Researcher: The target is the Up-regulated during septation protein 1 domain-containing protein from Mortierellaceae.

Target sequence: MSLMQHYLMHPDALDAETDVTMQVMISQAAVDSKGFEVQVPQTVERIKRHHATLNSRIDALTARLSIETKIRDAAQSLLKLHANNKKLARQSSDHLEAANQKVDQVATELWKLSQLAADFQRTLLQHTSGVLALGVVRLEEQGRRERETHAIQLQKARVGRDVEEQL

Starting nanobody, numbered sequentially: EVQLLESGGGLVQPGGSLRLSCAASGRNISDFALAWFRQAPGKERELVSEISPSGSAYYADSVKGRFTISRDNSKNTLYLQMNSLKPEDTAVYYCNAMRVPGYSLLNYWGQGTLVTVSS

Co-folded model of the target and the binder:
């Protein structure tokens, strides 16, 4: 069972060592995420849509690269088969060079799109991490204020009781 | 730095047509996602249409079939053809250009052009 699953299923049953470890991990993640650029929801939806479209194009190019690579391998096999015939070897060599150029073109485009997809993914992860870090800070501050308010109320009750006893 | 300038807004009767333009300057925007947003009085800004660098278009359901987004990279310009206009299309229309480079998002806005659809 993962540490996350154990904590989520039985938070009140965690031993002290596991709870301290989780608190350290949360604090480290919050510090590491502080300063990440957070986006408004409409921008996040646009980034996700473009990322999904880009991944579909990457999938299509990956499939095409597989096909062009098989064509190139077949052309190389034909060159070897025709090695002892100068005319056929020249024709096979020209076909192999054309096949190599197509593989190179597809591979270059795939590389460019893959780099862009990594940029989209990094932006989305930094956004999500930044939002969660802000959420942690907000929840911790809310808890501190609630404890402070309760302490003030207890202080007022003690003072009121003391005044009544002197009268 | 990218500057965006919208034009083509105006007053039109219901059922009429307008063509909005957004001219970009400062750099080539061919690798940007380009979008039109609109904001009607008392409403939040909403996405109308978007076109990817590869030319894939998205349309909000409220404008699908009536509006056509296009881009001309040689003129560094985005267009929105608006047909069959309705009173509910009345809004300030904003041009947007967005790019995701490495560690930060580039996101640029125009100042808007007013479209009024009224009899």
């Amino acid at each position: 069972m993962s540490l996350m699953q154990h904590y989520l299923m039985h938070p009140d049953a965690l031993d002290a060592e596991t709870d301290v470890t989780m608190q350290v991990m949360i604090s480290q993640a919050a510090v590491d995420s502080k300063g990440f650029e957070v986006q408004v929801p409409q921008t996040v939806e646009r980034i996700k849509r473009h990322h999904a479209t880009l991944n579909s194009r990457i999938d299509a190019l990956t499939a095409r690269l597989s096909i062009e690579t098989k064509i190139r391998d077949a052309a190389q096999s034909l060159l070897k088969l025709h090695a002892n015939n100068k005319k056929l070897a020249r024709q096979s060599s020209d076909h192999l060079e054309a096949a190599n150029q197509k593989v190179d073109q597809v591979a270059t485009e795939l590389w460019k799109l893959s780099q862009l997809a990594a940029d989209f993914q990094r932006t989305l992860l930094q956004h999500t991490s930044g939002v969660l870090a802000l959420g942690v800070v907000r929840l911790e501050e809310q808890g501190r204020r609630e404890r402070e308010t309760h302490a003030i109320q207890l202080q007022k009750a003690r003072v009121g009781r003391d005044v009544e006893e002197q009268l | 730095e990218v500057q965006l300038l919208e034009s083509g807004g105006g007053l039109v009767q219901p059922g009429g047509s307008l063509r909005l333009s957004c001219a970009a300057s400062g750099r080539n925007i061919s690798d940007f996602a380009l979008a039109w947003f609109r904001q009607a009085p008392g409403k939040e800004r909403e996405l109308v249409s978007e076109i990817s660098p590869s030319g894939s278009a998205y349309y909000a359901d409220s404008v699908k079939g009536r509006f056509t987004i296009s881009r001309d990279n040689s003129k560094n310009t985005l267009y929105l053809q608006m047909n069959s206009l309705k009173p509910e299309d009345t809004a300030v229309y904003y041009c947007n250009a967005m790019r995701v480079p490495g560690y930060s998002l580039l996101n640029y806005w125009g100042q808007g052009t007013l479209v009024t659809v009224s009899s």

Modeller: All structures and outcomes here are model predictions, and experiments might show something different.

Researcher: Take Tyr58Glu, Val100Tyr and Asn107Tyr together. The binder's Tyr58 in CDR2 rests against target Arg49. In CDR3, Val100 meets target Asp119, Phe120 and Thr123, while Asn107 grazes Thr43 and Arg46. How does this variant fare?

Modeller: It is predicted to fare worse, with no reliable placement on the target. Tyrosine may be too large at 100, but no mutation can be singled out. The starting design remains the running best.

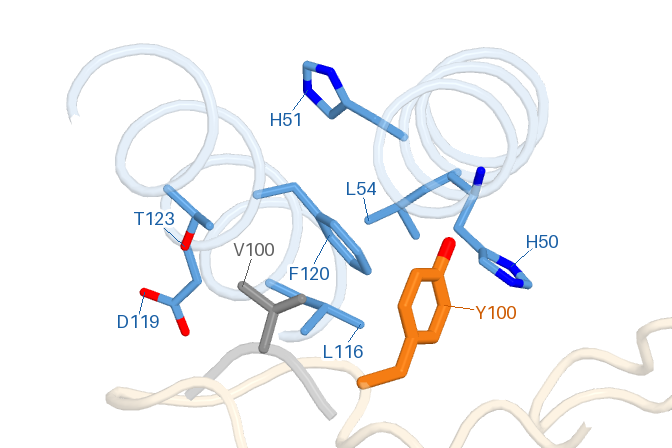
Val100Tyr laid onto the earlier pose near target Asp119, Phe120 and Thr123, with the old side chain gray, the new one orange and target residues blue. These views use one predicted model apiece and draw its polar contacts as dashes; the description keeps to bonds found in a majority of the models.

Researcher: The binder's Glu50 in CDR2 forms salt bridges with target Arg46 and Arg49 and hydrogen bonds to His50. Tell me if Glu50Asn compromises binding.

Modeller: Yes, predicted binding is compromised, and no dependable pose emerges. Asparagine is shorter and neutral, so it probably cannot hold the arginines as glutamate does. Glu50 stays.

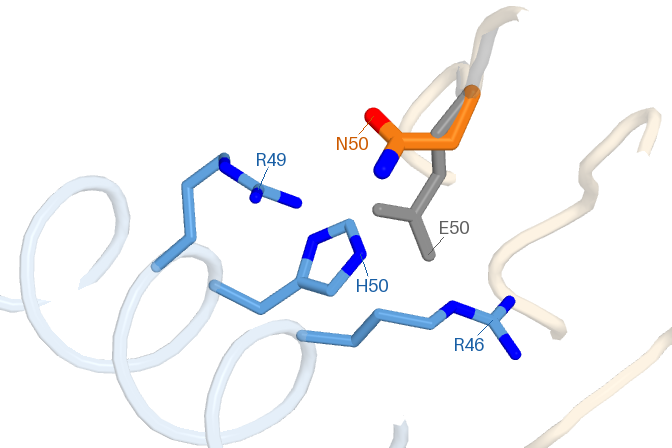
Glu50Asn laid onto the earlier pose beside target Arg46, Arg49 and His50.

Researcher: Asn96 in CDR3 hydrogen bonds to target Arg46. Is binding worse or better with Asn96Tyr?

Modeller: Worse in the prediction, again without a trustworthy pose. A large ring likely crowds Arg46 where the small amide fits, so Asn96 is retained.

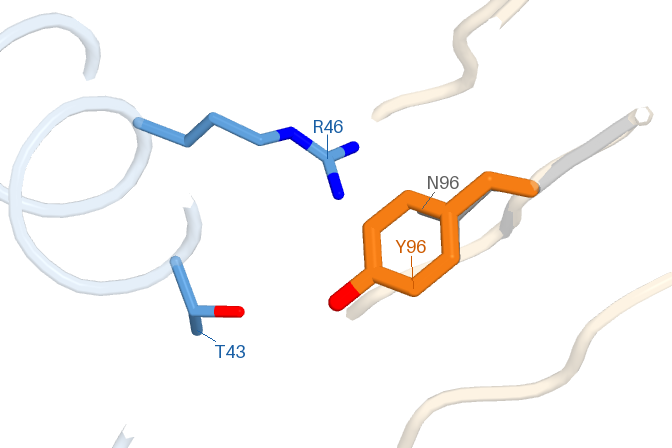
Asn96Tyr laid onto the earlier pose near target Thr43 and Arg46.

Researcher: Ser54 in CDR2 only brushes target Arg57. How does Ser54Val compare with the running best?

Modeller: It is predicted to fare better and becomes the running best. Val54 packs against target Leu113, and the binder's Leu105 shifts from target Ile47 to Gln39. Replacing a hydroxyl with a nonpolar branch beside a leucine plausibly explains the gain.

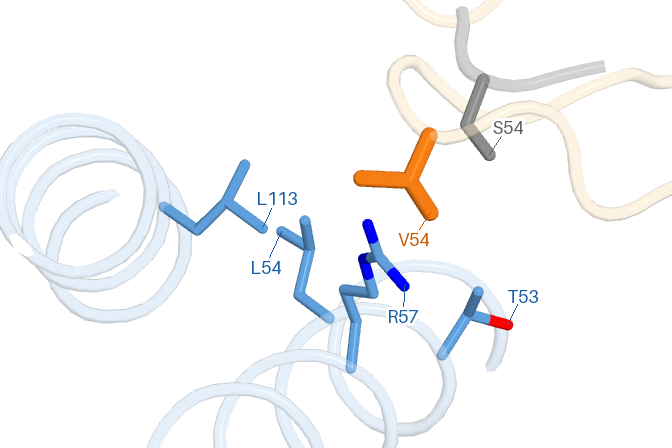
Ser54Val with target Thr53, Leu54, Arg57 and Leu113.

Researcher: Nearby, the binder's Ser56 lies against target Thr53. Does Ser56Leu compromise binding?

Modeller: No, modelled binding is intact, at about the same level. Leucine meets the same threonine and finds no new partner, so the extra bulk seems to add little. Ser56 stays.

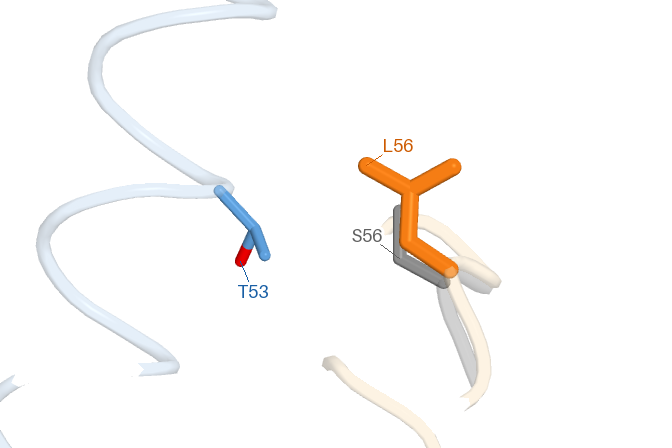
Ser56Leu beside target Thr53.

Researcher: Leu105 in CDR3 contacts target Gln39, and its backbone hydrogen bonds to Glu37. Is binding worse or better with Leu105Ser?

Modeller: Neither; it is predicted to be essentially unchanged. Serine only skims those loop residues, and the binder's Gly102 loses a backbone hydrogen bond to target Arg122. These contacts appear dispensable, though the running best keeps its leucine.

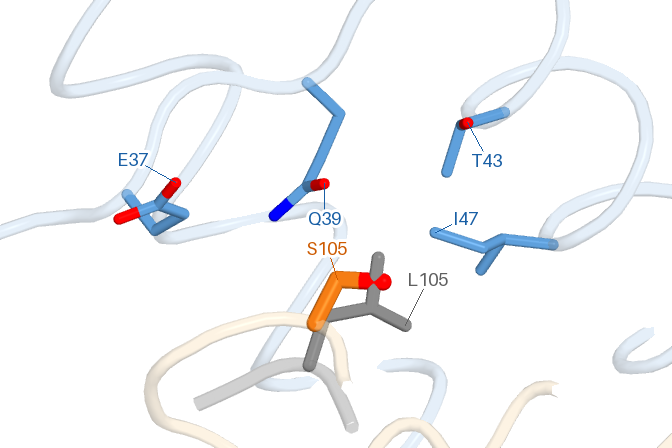
Leu105Ser with target Glu37, Gln39, Thr43 and Ile47.

Researcher: In CDR3, Met98 packs against target Arg46 and Ile47, and Ser104 hardly reaches Glu37. How does Met98Glu with Ser104Arg fare?

Modeller: Far worse in the prediction, with no credible pose, and both are dropped. Each new charge has an opposite charge nearby, but that is not enough. Burying glutamate beside Ile47 could be costly, although the arginine may share the blame.

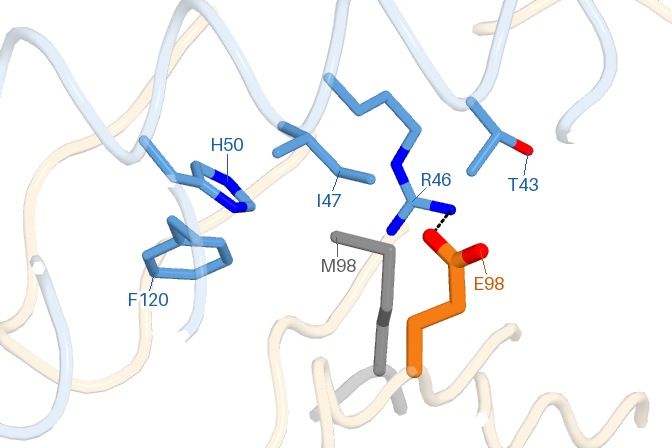
Met98Glu among target Thr43, Arg46, Ile47, His50 and Phe120.

Researcher: The binder's Tyr58 leans on target Arg49. Tell me if Tyr58Asn compromises binding.

Modeller: No, predicted binding holds about level. Asparagine scarcely touches Arg49, and the binder's Glu50 loses its packing against Arg46. The ring therefore looks optional, but with no gain, Tyr58 stays.

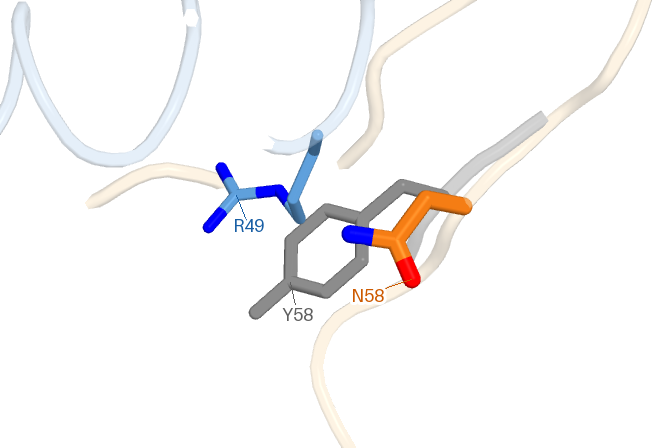
Tyr58Asn beside target Arg49.

Researcher: Gly102 in CDR3 makes a backbone hydrogen bond to target Arg122. Is binding worse or better with Gly102Ala?

Modeller: Neither, as modelled. Alanine loses the bond and just brushes target Arg122 and Gln126, suggesting that neither the bond nor glycine's flexibility is essential. The running best stands.

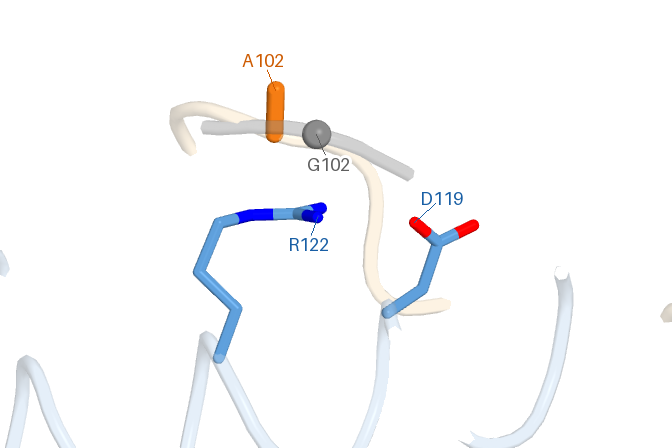
Gly102Ala near target Asp119 and Arg122.

Researcher: In CDR2, Ser52 lightly touches target His50 and Thr53, and Tyr58 still meets Arg49. How does Ser52Gly with Tyr58Phe fare?

Modeller: About equally in the prediction, so neither is adopted. Gly52 grazes only His50, while Phe58 preserves the packing on Arg49. Neither hydroxyl seems to contribute much.

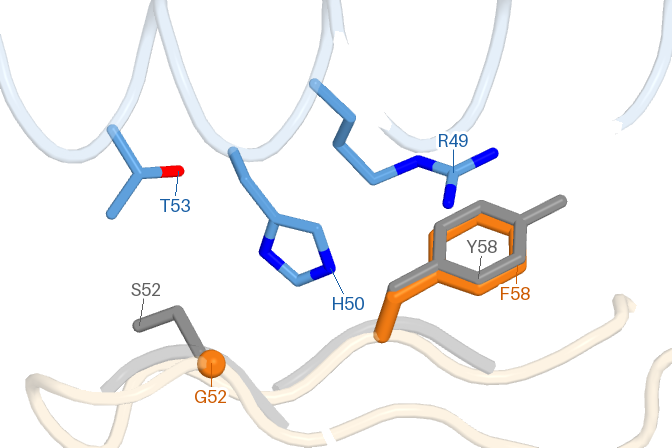
Tyr58Phe and Ser52Gly with target Arg49, His50 and Thr53.

Researcher: The binder's Glu50 pairs with target Arg46 and Arg49, Ser56 contacts Thr53, and Gly102 bonds to Arg122. Does combining Glu50Asp, Ser56Pro and Gly102Asp compromise binding?

Modeller: Yes, binding is predicted to suffer, with no convincing pose, and all are discarded. Aspartate keeps the charge at 50 but may lack the reach. Proline could also distort CDR2, and Asp102 could be repelled by target Asp119, so the cause is unresolved.

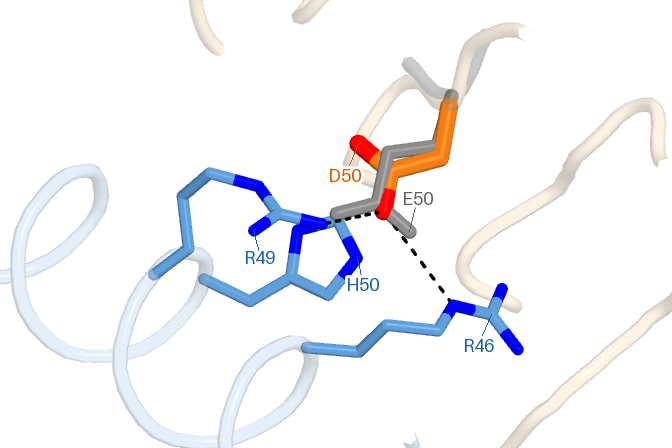
Glu50Asp with target Arg46, Arg49 and His50.

Researcher: Pro101 in CDR3 makes only glancing contact with target Asp119. Is binding worse or better with Pro101Thr?

Modeller: Better by prediction, making this the running best. Thr101 forms a backbone hydrogen bond to target Thr123, and the binder's Leu105 returns to target Ile47, while Gly102 releases Arg122. The loop may settle differently without proline, but these traded contacts don't establish the reason.

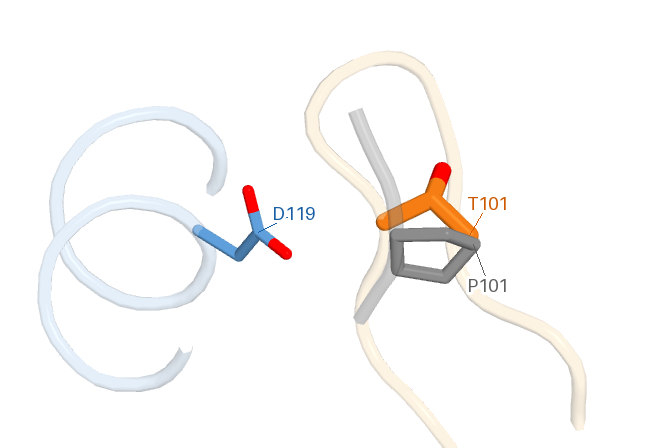
Pro101Thr near target Asp119.

Researcher: The binder's Val100 covers target Asp119, Phe120 and Thr123, and Thr101 now bonds to Thr123. How does Val100Pro with Thr101Pro fare?

Modeller: It is expected to fare about equally and is not kept. Pro100 retains valine's partners, while Pro101 loses the bond and grazes Arg122. The binder's Arg99 gains packing on target Leu116 and a salt bridge to Asp119, and Val54 reaches Arg57. Those gains may offset the loss.

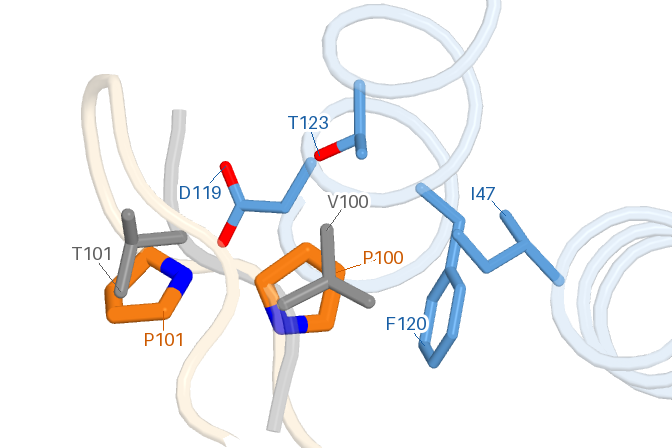
Val100Pro and Thr101Pro with target Ile47, Asp119, Phe120 and Thr123.

Researcher: Ile51 in CDR2 has marginal contact with target His50. Tell me if Ile51Thr compromises binding.

Modeller: No, computed binding stays much the same, and Ile51 remains. Threonine is just as peripheral. The binder's Gly102 regains its bond to target Arg122 as Thr101 loses its bond to Thr123, so these may be interchangeable.

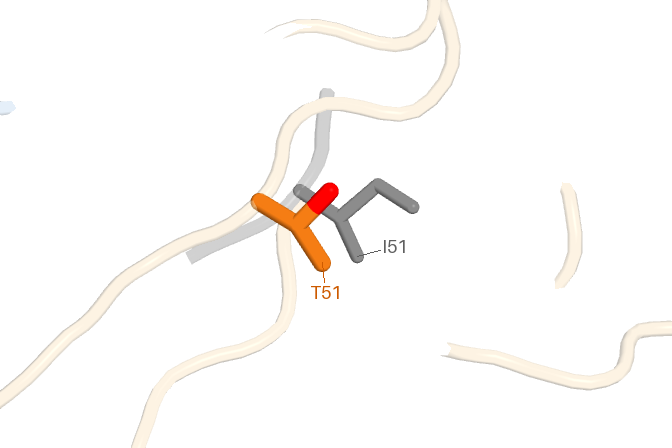
Ile51Thr, with no target residue close enough to be drawn.

Researcher: Ala33 in CDR1 sits against target His50, and Val100 in CDR3 against Asp119, Phe120 and Thr123. Is binding worse or better with Ala33Leu and Val100Ala?

Modeller: Far better in the prediction, and both enter the running best. Leu33 packs on His50, while Ala100 keeps Asp119 and Phe120 but leaves Thr123. The binder's Leu47, Pro53 and Val54 gain contacts with target Arg46, His50 and Arg57, respectively. Its Phe37 leaves Gln42, and its Glu50 loses the packing on Arg46 and the hydrogen bond to His50. Growing one side chain while shrinking another may reseat the nanobody more snugly, though neither mutation can be credited alone.

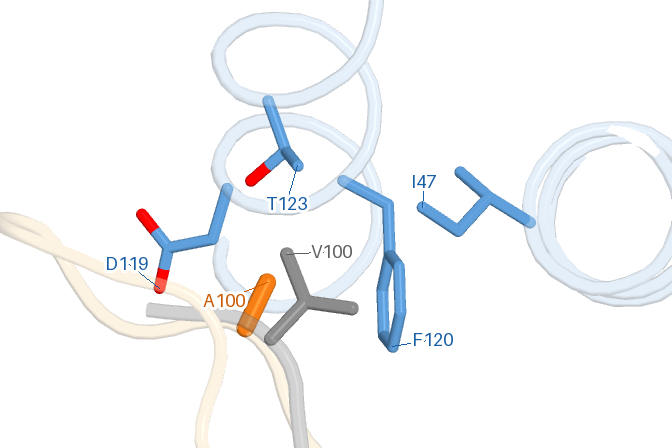
Val100Ala with target Ile47, Asp119, Phe120 and Thr123.

Researcher: Tyr103 in CDR3 has no consistent contact with the target. How does Tyr103Met fare?

Modeller: About equally, as predicted by the model. Methionine merely brushes target Gln126, so this position probably lies outside the main interface. Tyr103 stays.

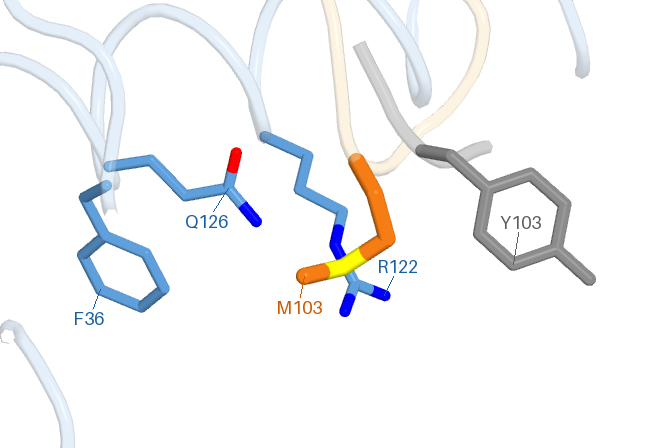
Tyr103Met near target Phe36, Arg122 and Gln126.

Researcher: The binder's Leu33 packs against target His50, and Met98 against Arg46. Does Leu33Glu with Met98Tyr compromise binding?

Modeller: Yes, predicted binding is far worse, with no reliable pose, so neither is kept. Glutamate puts a charge into a nonpolar contact, and tyrosine may be too rigid and bulky for methionine's space. Either or both could be responsible.

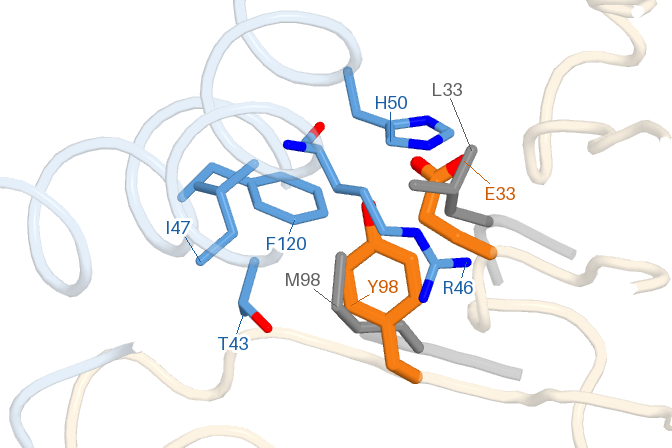
Met98Tyr and Leu33Glu with target Thr43, Arg46, Ile47, His50 and Phe120.

Researcher: Asp31 in CDR1 grazes target Leu116. In CDR3, Arg99 packs on Leu116, and Gly102 skims Asp119 and Arg122. Is binding worse or better with Asp31Trp, Arg99Leu and Gly102Arg?

Modeller: Better in the prediction, and all three join the running best. Trp31 spreads over target Lys112, Leu113 and Leu116, whereas Leu99 only brushes Leu116 and Phe120. Arg102 makes a backbone hydrogen bond to target Arg122, and the binder's Phe37 regains Gln42. A broad ring on the leucines and lysine's carbon chain is a plausible source of the gain, but the mutations are not tested separately.

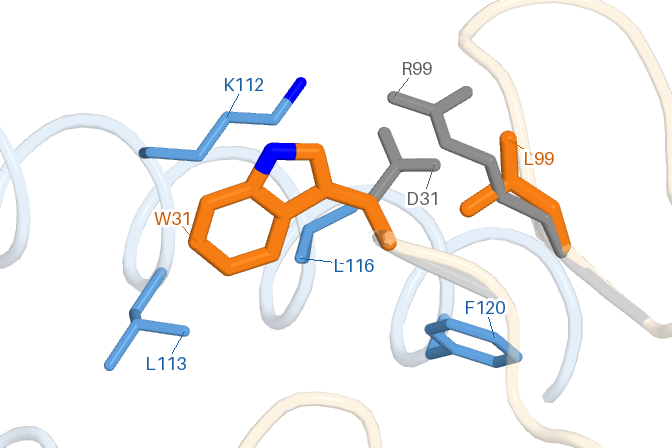
Asp31Trp and Arg99Leu with target Lys112, Leu113, Leu116 and Phe120.

Researcher: Which design is best overall?

Modeller: That one, carrying Asp31Trp, Ala33Leu, Ser54Val, Arg99Leu, Val100Ala, Pro101Thr and Gly102Arg. It is predicted to bind far better than the start, with a confidently modelled interface.

Its sequence: EVQLLESGGGLVQPGGSLRLSCAASGRNISWFLLAWFRQAPGKERELVSEISPVGSAYYADSVKGRFTISRDNSKNTLYLQMNSLKPEDTAVYYCNAMLATRYSLLNYWGQGTLVTVSS

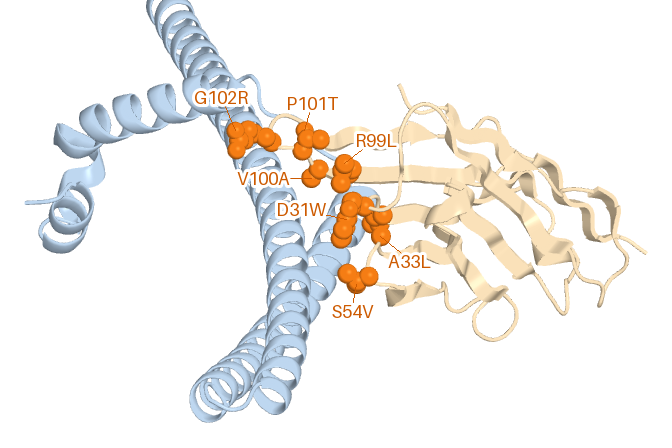
The whole final complex, with the target pale blue, the binder pale orange and side chains that differ from the start as orange spheres.

Researcher: What does this target want from a binder?

Modeller: The predictions favor a polar anchor surrounded by well-fitted nonpolar packing on a mostly helical surface. Target Arg46 and Arg49 pair with glutamate at binder position 50, and Arg46 also takes a hydrogen bond from a small amide at 96. The binder's Phe37, Leu47 and Met98 pack around Arg46, while Leu33 and Pro53 cover target His50.

Target Lys112, Leu113 and Leu116 suit hydrophobic partners, here tryptophan at 31, with valine at 54 bridging Leu113 and Arg57. Target Asp119 and Phe120 accept a compact residue at 100, and Arg122 takes backbone hydrogen bonds from 101 and 102. Binder positions 51, 52, 56, 58, 103 and 105 tolerate some change, without predicted benefit.

The predictions argue most directly against losing the glutamate at 50 or putting a large ring at 96. Glutamate at 33 or 98 and tyrosine at 98 or 100 also look best avoided, though that evidence comes only from combined mutations.